# Mutations in a minibinder designed against the ribonuclease P protein component

The target is the ribonuclease P protein component from Micrococcaceae.

Target sequence: MLPKSQRLRLAQDLTATVRSGVRSGRRNVVLYARLRNDDVQGDRFGFIVSKAVGNAVHRNLTKRRMREISRILRTEDGNIDYVLRALPGAAELPWTELNRQIIGAHQSVLRKVQDSRA

Starting minibinder sequence: QRLRRLYRVVMVEGGFLLKVVRRGRLVAYEMPPPSKGPSPPKKVAEFDTSSREGYERARRYLLSLIRRYRRRSPEAYRLFREVLRILEEMYREQ

Predicted complex (target, then binder):
């Protein structure tokens, strides 16, 4: 199950990424990123979709869309944990706008991670 | 690791995403048009740029994108040229 090695699964890893990571926000999403200090290779993505985004159908769709985009963004030899948080309005976005917001936020956090390292 | 070598380009007009991968790959995705259903970005091209043949095909592909977008989008034109420069540099350094 190769996709599971790419996911943040433990609540403590999600919390650490949100609490201690760099962040970049857009109108309908926030992306957090944290550089890992372990020997496991590969970027990992976790997702937060609160009830404020909508009903269960809307939340599940939003999470699925964010997961698809994350598969494109991750690198196999990276070591960054990411958390994508959906904000109100995310479920109503066209694919192109959701992608633009997430990709823009991703570029921003990569720059911030690079600036915070030696 | 040099994170900037993982390069991505998003085209507002056409919804294009290019991914230059550190291990000698160029992958291109098209965003689906706005539509009724959810559709993920679709891979439309992939090149193994660690080989001479694959690198030359990737370079030709990027040149075709540069030509197509030269008058349509100055931003896309510059980004595709930047991706081409990065690809050429990575190929020289391997």
């Amino acid at each position: 199950m190769l996709p599971k090695s790419q996911r943040l699964r433990l609540a403590q890893d999600l919390t650490a990424t949100v609490r201690s990571g760099v962040r970049s926000g857009r109108r309908n999403v926030v992306l957090y990123a944290r550089l890992r200090n372990d020997d496991v290779q590969g970027d990992r993505f976790g997702f937060i979709v609160s009830k404020a985004v909508g009903n269960a159908v809307h939340r599940n769709l939003t999470k699925r869309r964010m997961r698809e985009i994350s598969r494109i963004l991750r690198t196999e030899d990276g070591n960054i944990d990411y958390v994508l948080r959906a904000l109100p309005g995310a479920a109503e976005l066209p694919w192109t706008e959701l992608n633009r917001q997430i990709i823009g936020a991703h570029q921003s956090v990569l720059r911030k991670v690079q600036d915070s390292r030696a | 690791q040099r994170l900037r070598r993982l390069y991505r380009v998003v085209m507002v007009e056409g919804g294009f995403l290019l991914k230059v991968v550190r291990r000698g790959r160029l992958v291109a995705y098209e965003m689906p048009p706005p539509s009724k259903g959810p559709s993920p970005p679709k891979k439309v091209a992939e090149f193994d740029t660690s080989s001479r043949e694959g690198y030359e095909r990737a370079r030709r592909y990027l040149l075709s994108l540069i030509r197509r977008y030269r008058r349509r989008s100055p931003e896309a034109y510059r980004l595709f040229r930047e991706v081409l420069r990065i690809l050429e540099e990575m190929y020289r350094e391997q």

All structures and binding outcomes here are computed predictions, and none has been measured experimentally.

1. The predicted affinity conferred by R2Y exceeds that of the starting design. The starting binder cannot be placed on the target with confidence, so the arginine has no known contacts to compare. The tyrosine, in a loop at the binder's N-terminus, only grazes target Q114. So light a contact does little to explain the gain, although removing a positive charge may help against an arginine-rich target. This mutant becomes the working design.

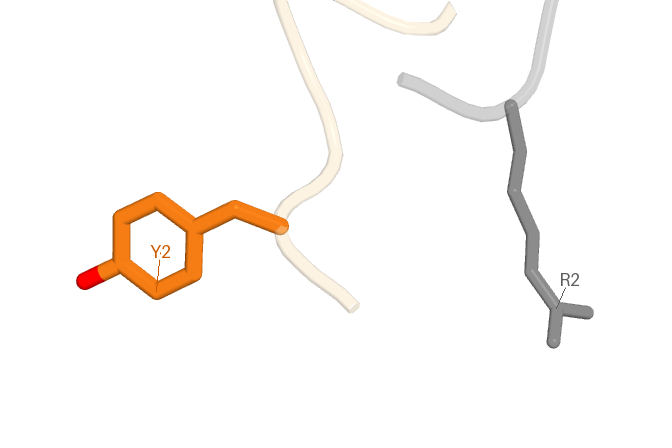
R2Y, with the old binder laid onto the new pose and no target residue near enough to draw; close-ups show old side chains in gray, new ones in orange and target residues in blue. Each close-up shows one of several predicted models, with close polar atoms joined by dashes; the text goes by what most predictions agree on, which may be fewer bonds.

2. The P38D/S39K mutant shows much better predicted binding. Neither original residue in this binder loop holds a lasting contact. Now D38 lies against target P94 and W95 and hydrogen-bonds to the W95 backbone, while K39 brushes W95. The binder repositions, bringing its M31 against target T96 and its P40 against target W95, at the cost of a hydrogen bond from binder Y7 to target H106 and contact between binder V9 and target L73. The loop plausibly provides an anchor where the target's W95 helix begins, though the separate shares of the mutations are unknown. Both are carried forward.

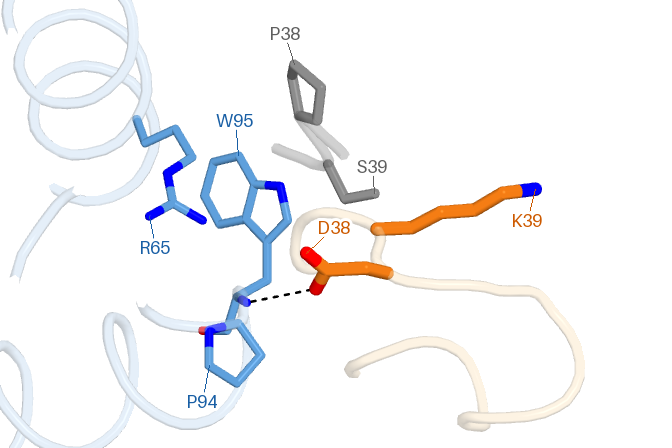
P38D/S39K near target R65, P94 and W95, with the old binder laid onto the new pose.

3. Our model estimates that Y7Q/K39S/V44I greatly diminishes binding. In the binder's first strand, Y7 rests on target T75 and L110, whereas Q7 finds no stable partner. Binder S39 forms a backbone hydrogen bond to target W95, and position 44, in the fourth strand, stays out of contact. Binder D38 gives up its hold on target P94 and W95 and forms a salt bridge with target R65. Losing that anchor may outweigh the new contacts of binder V10 and V12 with target Q107 and I103, respectively, but no single mutation can be blamed. The working design is retained.

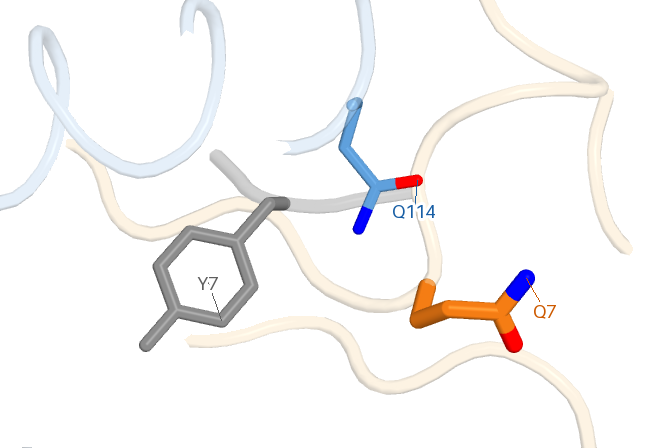
Y7Q and target Q114, with the old binder laid onto the new pose.

4. The K19H/R25I mutant looks, in the prediction, like neither a better nor a worse binder than the working design. K19, in the binder's second strand, lies along target I72 and hydrogen-bonds to the backbone of I72 and R74, where a target helix gives way to a loop. H19 does neither. In the third strand, binder I25 loses the arginine's faint contact with target E76. Binder R22 gains a salt bridge to E76, which may offset these losses. Neither mutation is kept.

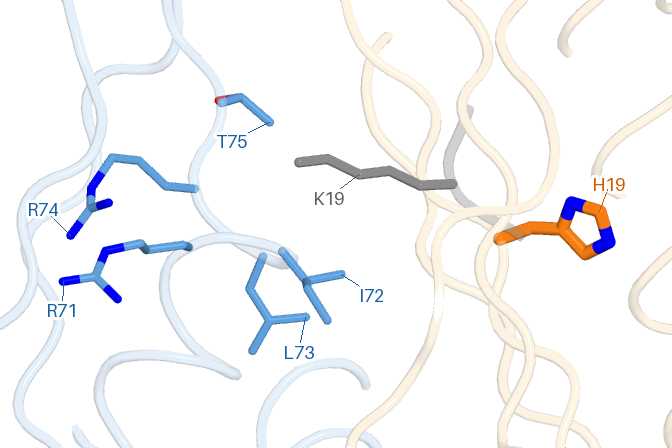
K19H beside target R71, I72, L73, R74 and T75.

5. The computed affinity conferred by Y7L/V21Y/M31E trails that of the working design by a wide margin. No reliable placement of the binder emerges, so only the former contacts can be described. Binder Y7 sits against target T75 and L110, binder V21 has no persistent partner, and binder M31, in the third strand, covers target W95, T96 and N99. A charged glutamate could be costly where methionine meets a tryptophan, but the other mutations may contribute too. The mutant is set aside.

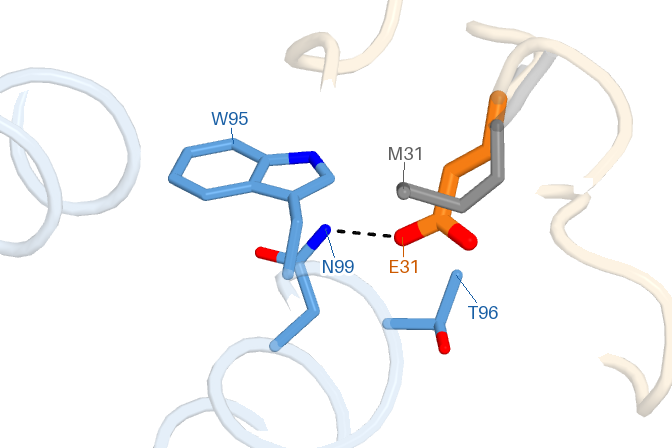
M31E near target W95, T96 and N99.

6. The Y7Q/L17I/P32A mutant shows better predicted binding. Binder Q7 preserves the tyrosine's contact with target T75, lacks that with L110, and adds a hydrogen bond to the backbone of target L73. In the binder's second strand, L17 reaches only target I103, while I17 also meets I72 and N99. Binder loop position 32 makes no lasting contact as proline or alanine. Binder R4, V9 and M11 gain contact with target Q114, L73 and I103, respectively. A snugger fit of the strands against the target's helices is a reasonable reading, although no mutation is isolated. Y7Q also occurs in mutant 3, so its contacts evidently depend on the accompanying changes. All three mutations enter the working design.

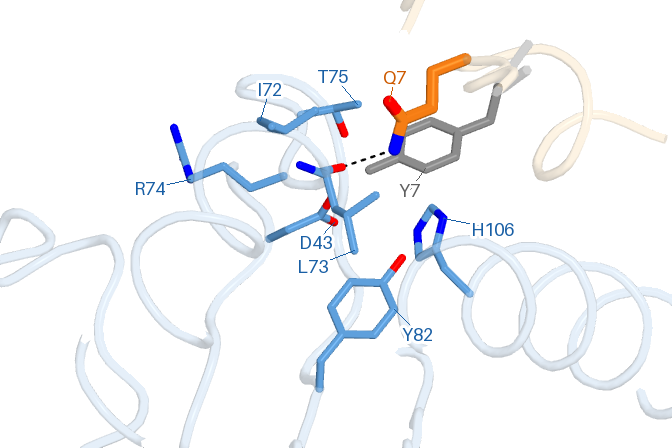
Y7Q among target D43, I72, L73, R74, T75, Y82 and H106.

7. Our model estimates that K19M sharply diminishes binding. Methionine resembles the lysine's hydrocarbon stem but lacks its amine, and both the hydrogen bonds to the target I72 and R74 backbone and the contact with I72 disappear. The binder moves: its F16, L18 and P34 reach target T96, I103 and P94, while its L3, M11 and I17 leave target V113, I103 and I72. The lysine probably helps fix the strand in place. Yet histidine loses the same bonds in mutant 4 without a predicted penalty, so their importance may depend on the surrounding sequence or on compensation such as the salt bridge seen there. K19 stays.

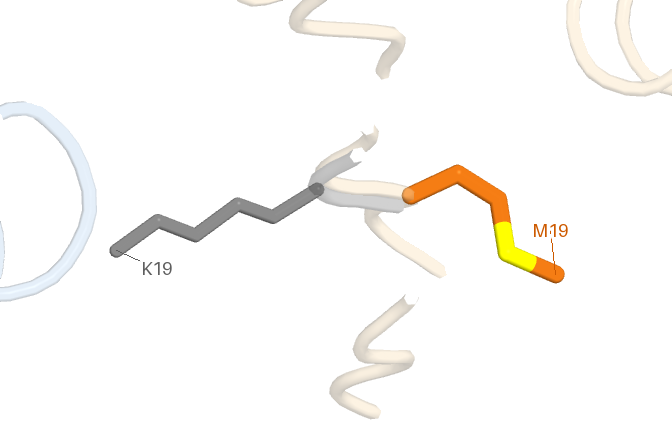
K19M, with the old binder laid onto the new pose and no target residue near enough to draw.

8. The M11Q mutant is predicted to be a better binder than the working design. M11, in the binder's first strand, lies over target T96, N99, R100 and I103, a largely polar stretch of helix. Glutamine keeps contact with N99 and R100 and adds hydrogen bonds to N99 and to the backbone of T96 and R100. An amide of similar reach appears to suit this surface because it can both donate and accept such bonds. Elsewhere, binder R8 takes over from V9 in hydrogen-bonding to target Q107, binder L3 trades target V113 for R117, binder P34 meets target P94, and binder R4 leaves target Q114. M11Q joins the working design.

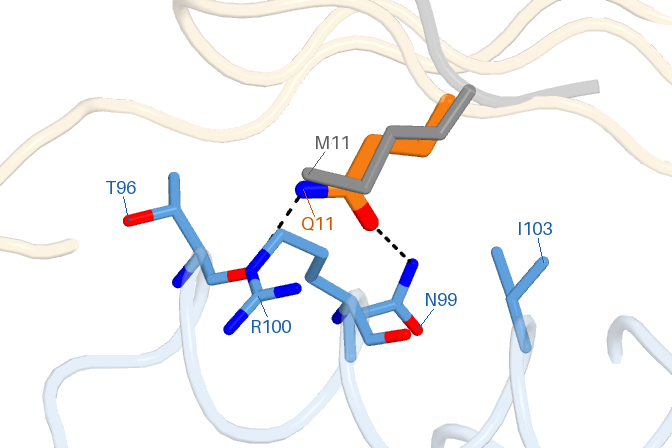
M11Q against target T96, N99, R100 and I103.

9. The modelled affinity conferred by F47Y trails that of the working design. Neither aromatic residue engages the target from this position in the binder's fourth strand, and the only change is a new contact between binder L3 and target V113. The interface does not explain the decline, though the added hydroxyl might disturb the binder's own packing. F47 is retained.

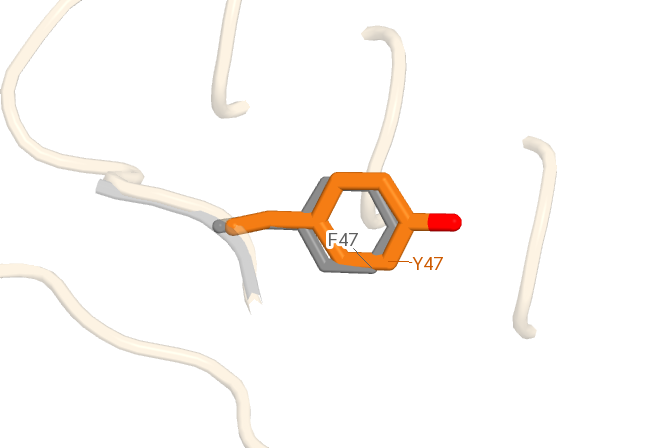
F47Y, with no target residue near enough to draw.

10. The Q7K mutant shows much poorer predicted binding. Like glutamine, binder K7 hydrogen-bonds to the target L73 backbone and touches T75. It also packs against target L73, forms a salt bridge with target D43 and hydrogen-bonds to target H106. Binder V9, I17 and D38 gain contacts, while binder L3 leaves target R117. These mostly additional contacts do not account for the result. One possibility is that partly burying a charged amine costs more than its new partners repay. The working design keeps Q7.

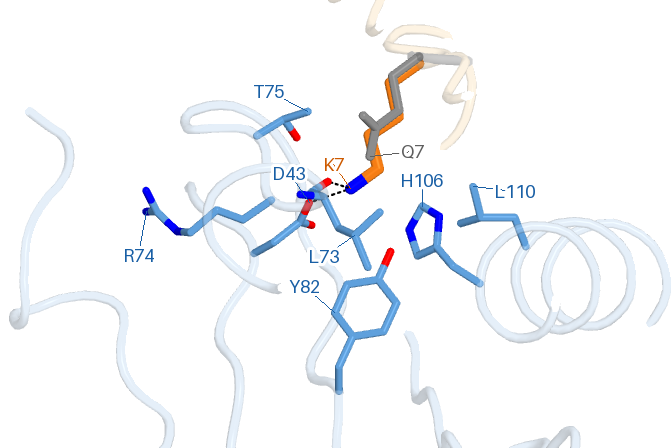
Q7K among target D43, L73, R74, T75, Y82, H106 and L110.

11. Our model estimates that R5L/E30L greatly diminishes binding. Neither R5, in the binder's N-terminal loop, nor E30, in its third strand, has a stable target partner. Of the leucines, only L5 reaches the target, skimming Q114. Binder R8 loses its hydrogen bond to target Q107, binder Q11 its bond to the target T96 backbone, and binder P34 its contact with target P94. Binder I17 and D38 gain contact with target I103 and W95. The damage seems indirect, and this mutant alone cannot assign it to either mutation. Both are discarded.

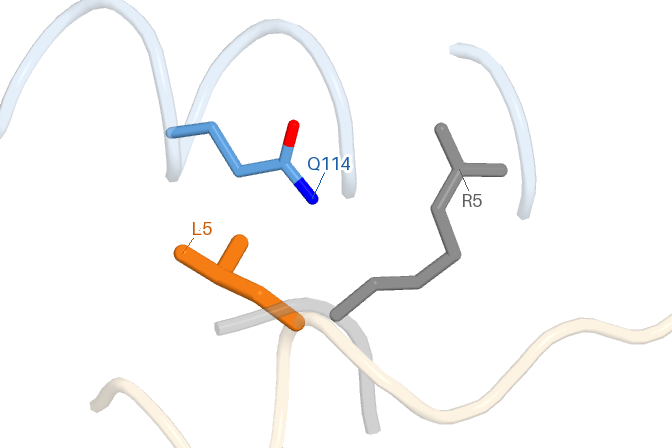
R5L near target Q114.

12. The Y2R/R4N/L6N mutant looks, by computation, like a worse binder than the working design. All three sites lie in the binder's N-terminal loop. Position 2 is out of contact with either residue, N4 acquires a faint contact with target L110 and Q114, and N6 loses the leucine's light touch on target T75, D77 and G78. Binder Q7 leaves target T75, and the hydrogen bonds from binder R8 to target Q107 and from binder Q11 to target N99 vanish, despite gains at binder V9 and I17. The loop may influence how the first strand sits. The working design is unchanged.

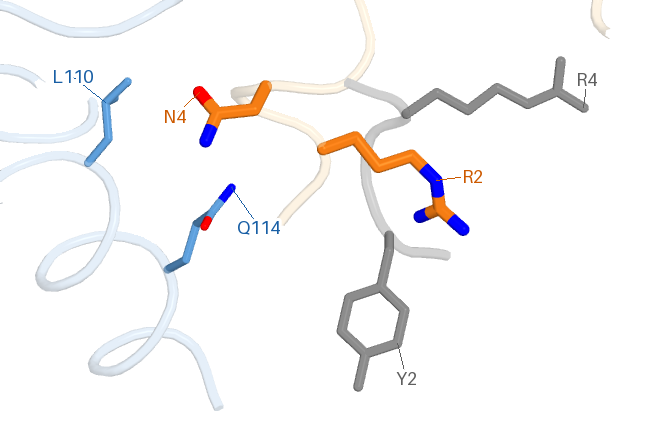
R4N and Y2R near target L110 and Q114, with the old binder laid onto the new pose.

13. The predicted affinity conferred by E30L falls far below that of the working design. Neither side chain contacts the target persistently, and the only difference is that binder D38 comes to rest against target W95. E30L is therefore enough to produce a large decline like that of mutant 11, though the contacts do not say why. The glutamate may support the binder's fold or temper its positive charge against a basic target. E30 remains.

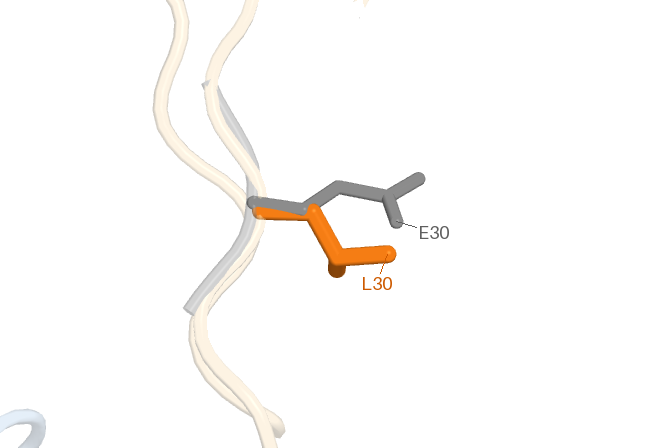
E30L, with no target residue near enough to draw.

14. The V9D mutant shows far poorer predicted binding. V9, in the binder's first strand, fits against target L73 and I103, a nonpolar patch spanning two helices. Aspartate contacts neither, presumably because its charge is poorly accommodated there, and it also favors strand structure less than valine does. The binder shifts, and its Q7 loses target T75, its R8 the bond to target Q107 and its Q11 the bond to the target T96 backbone. A new contact between binder D38 and target W95 does not compensate. V9 is kept.

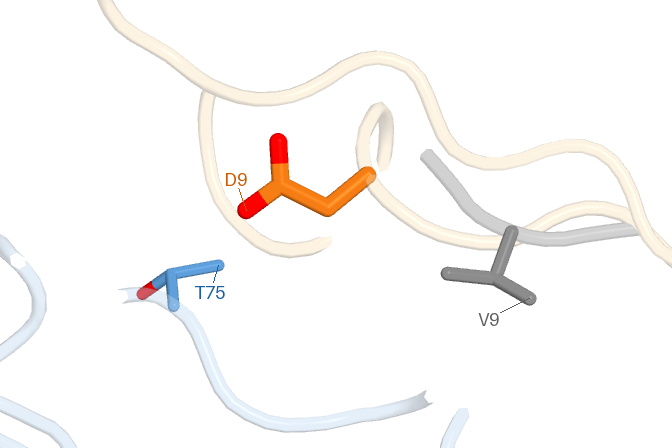
V9D and target T75, with the old binder laid onto the new pose.

15. Our model estimates that D38N diminishes binding. In the binder loop, asparagine reproduces the aspartate's contact with target P94 and its hydrogen bond to the target W95 backbone. With shape and contacts preserved, the lost charge is the likely cause. A carboxylate generally accepts hydrogen bonds more strongly than an amide, and here it may also benefit from the start of the target helix and nearby target R65. The working design retains D38.

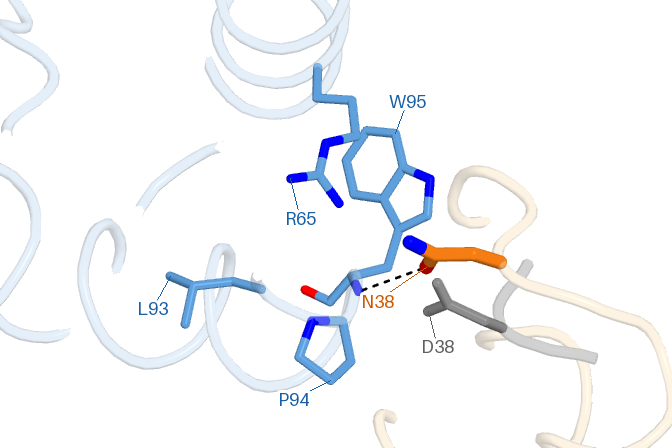
D38N near target R65, L93, P94 and W95.

16. The Y2R/R5L/F16Y mutant is predicted to be a much worse binder than the working design. Binder positions 2 and 16, in the N-terminal loop and second strand, make no lasting contact before or after, while L5 newly settles against target Q114. Binder R8 and Q11 lose hydrogen bonds to target Q107 and N99, and binder P34 leaves target P94, although binder I17 and D38 gain contacts. As in mutants 11 and 12, the decline accompanies a loss of first-strand hydrogen bonds, but it cannot be traced to one mutation. None is adopted.

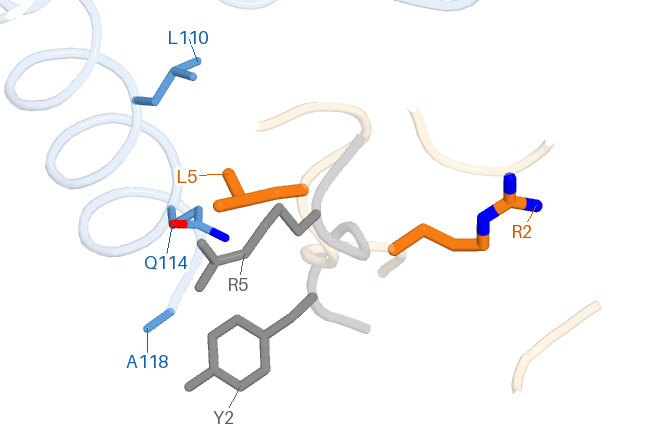
Y2R and R5L near target L110, Q114 and A118.

The best design overall is mutant 8, which carries R2Y/Y7Q/M11Q/L17I/P32A/P38D/S39K. It has a confidently modelled interface and is predicted to bind far better than the starting design.

Final sequence: QYLRRLQRVVQVEGGFILKVVRRGRLVAYEMAPPSKGDKPPKKVAEFDTSSREGYERARRYLLSLIRRYRRRSPEAYRLFREVLRILEEMYREQ

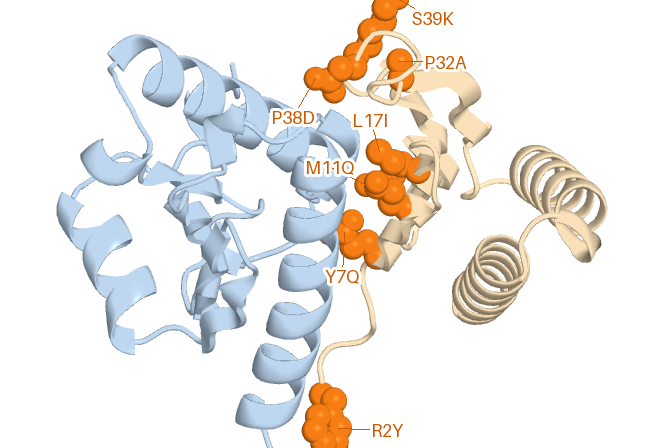
The whole final complex, with the target in pale blue, the binder in pale orange and side chains that differ from the start as orange spheres.

Against this target, the predictions favor a nonpolar center bordered by hydrogen bonds. Binder V9 covers target L73 and I103, while binder I17, Y29 and P41 gather around target I72. At the border, they favor glutamine at binder position 11 for target T96, N99 and R100, and neutral glutamine over lysine at position 7 for the target L73 backbone. Lysine at binder position 19 serves the target I72 and R74 backbone, although histidine is tolerated in one combination. The bond from binder R8 to target Q107 is absent in several mutants with poorer predicted binding and appears worth preserving.

Around target P94 and W95, the predictions favor a negatively charged aspartate at binder position 38, with nonpolar M31, P34, P40 and P41 of the binder alongside. They disfavor V9D, Q7K, K19M and D38N, as well as E30L and F47Y, even though those last sites make no lasting contact with the target. Additional contacts alone are a poor guide: the predictions favor side chains whose charge and polarity match their surroundings.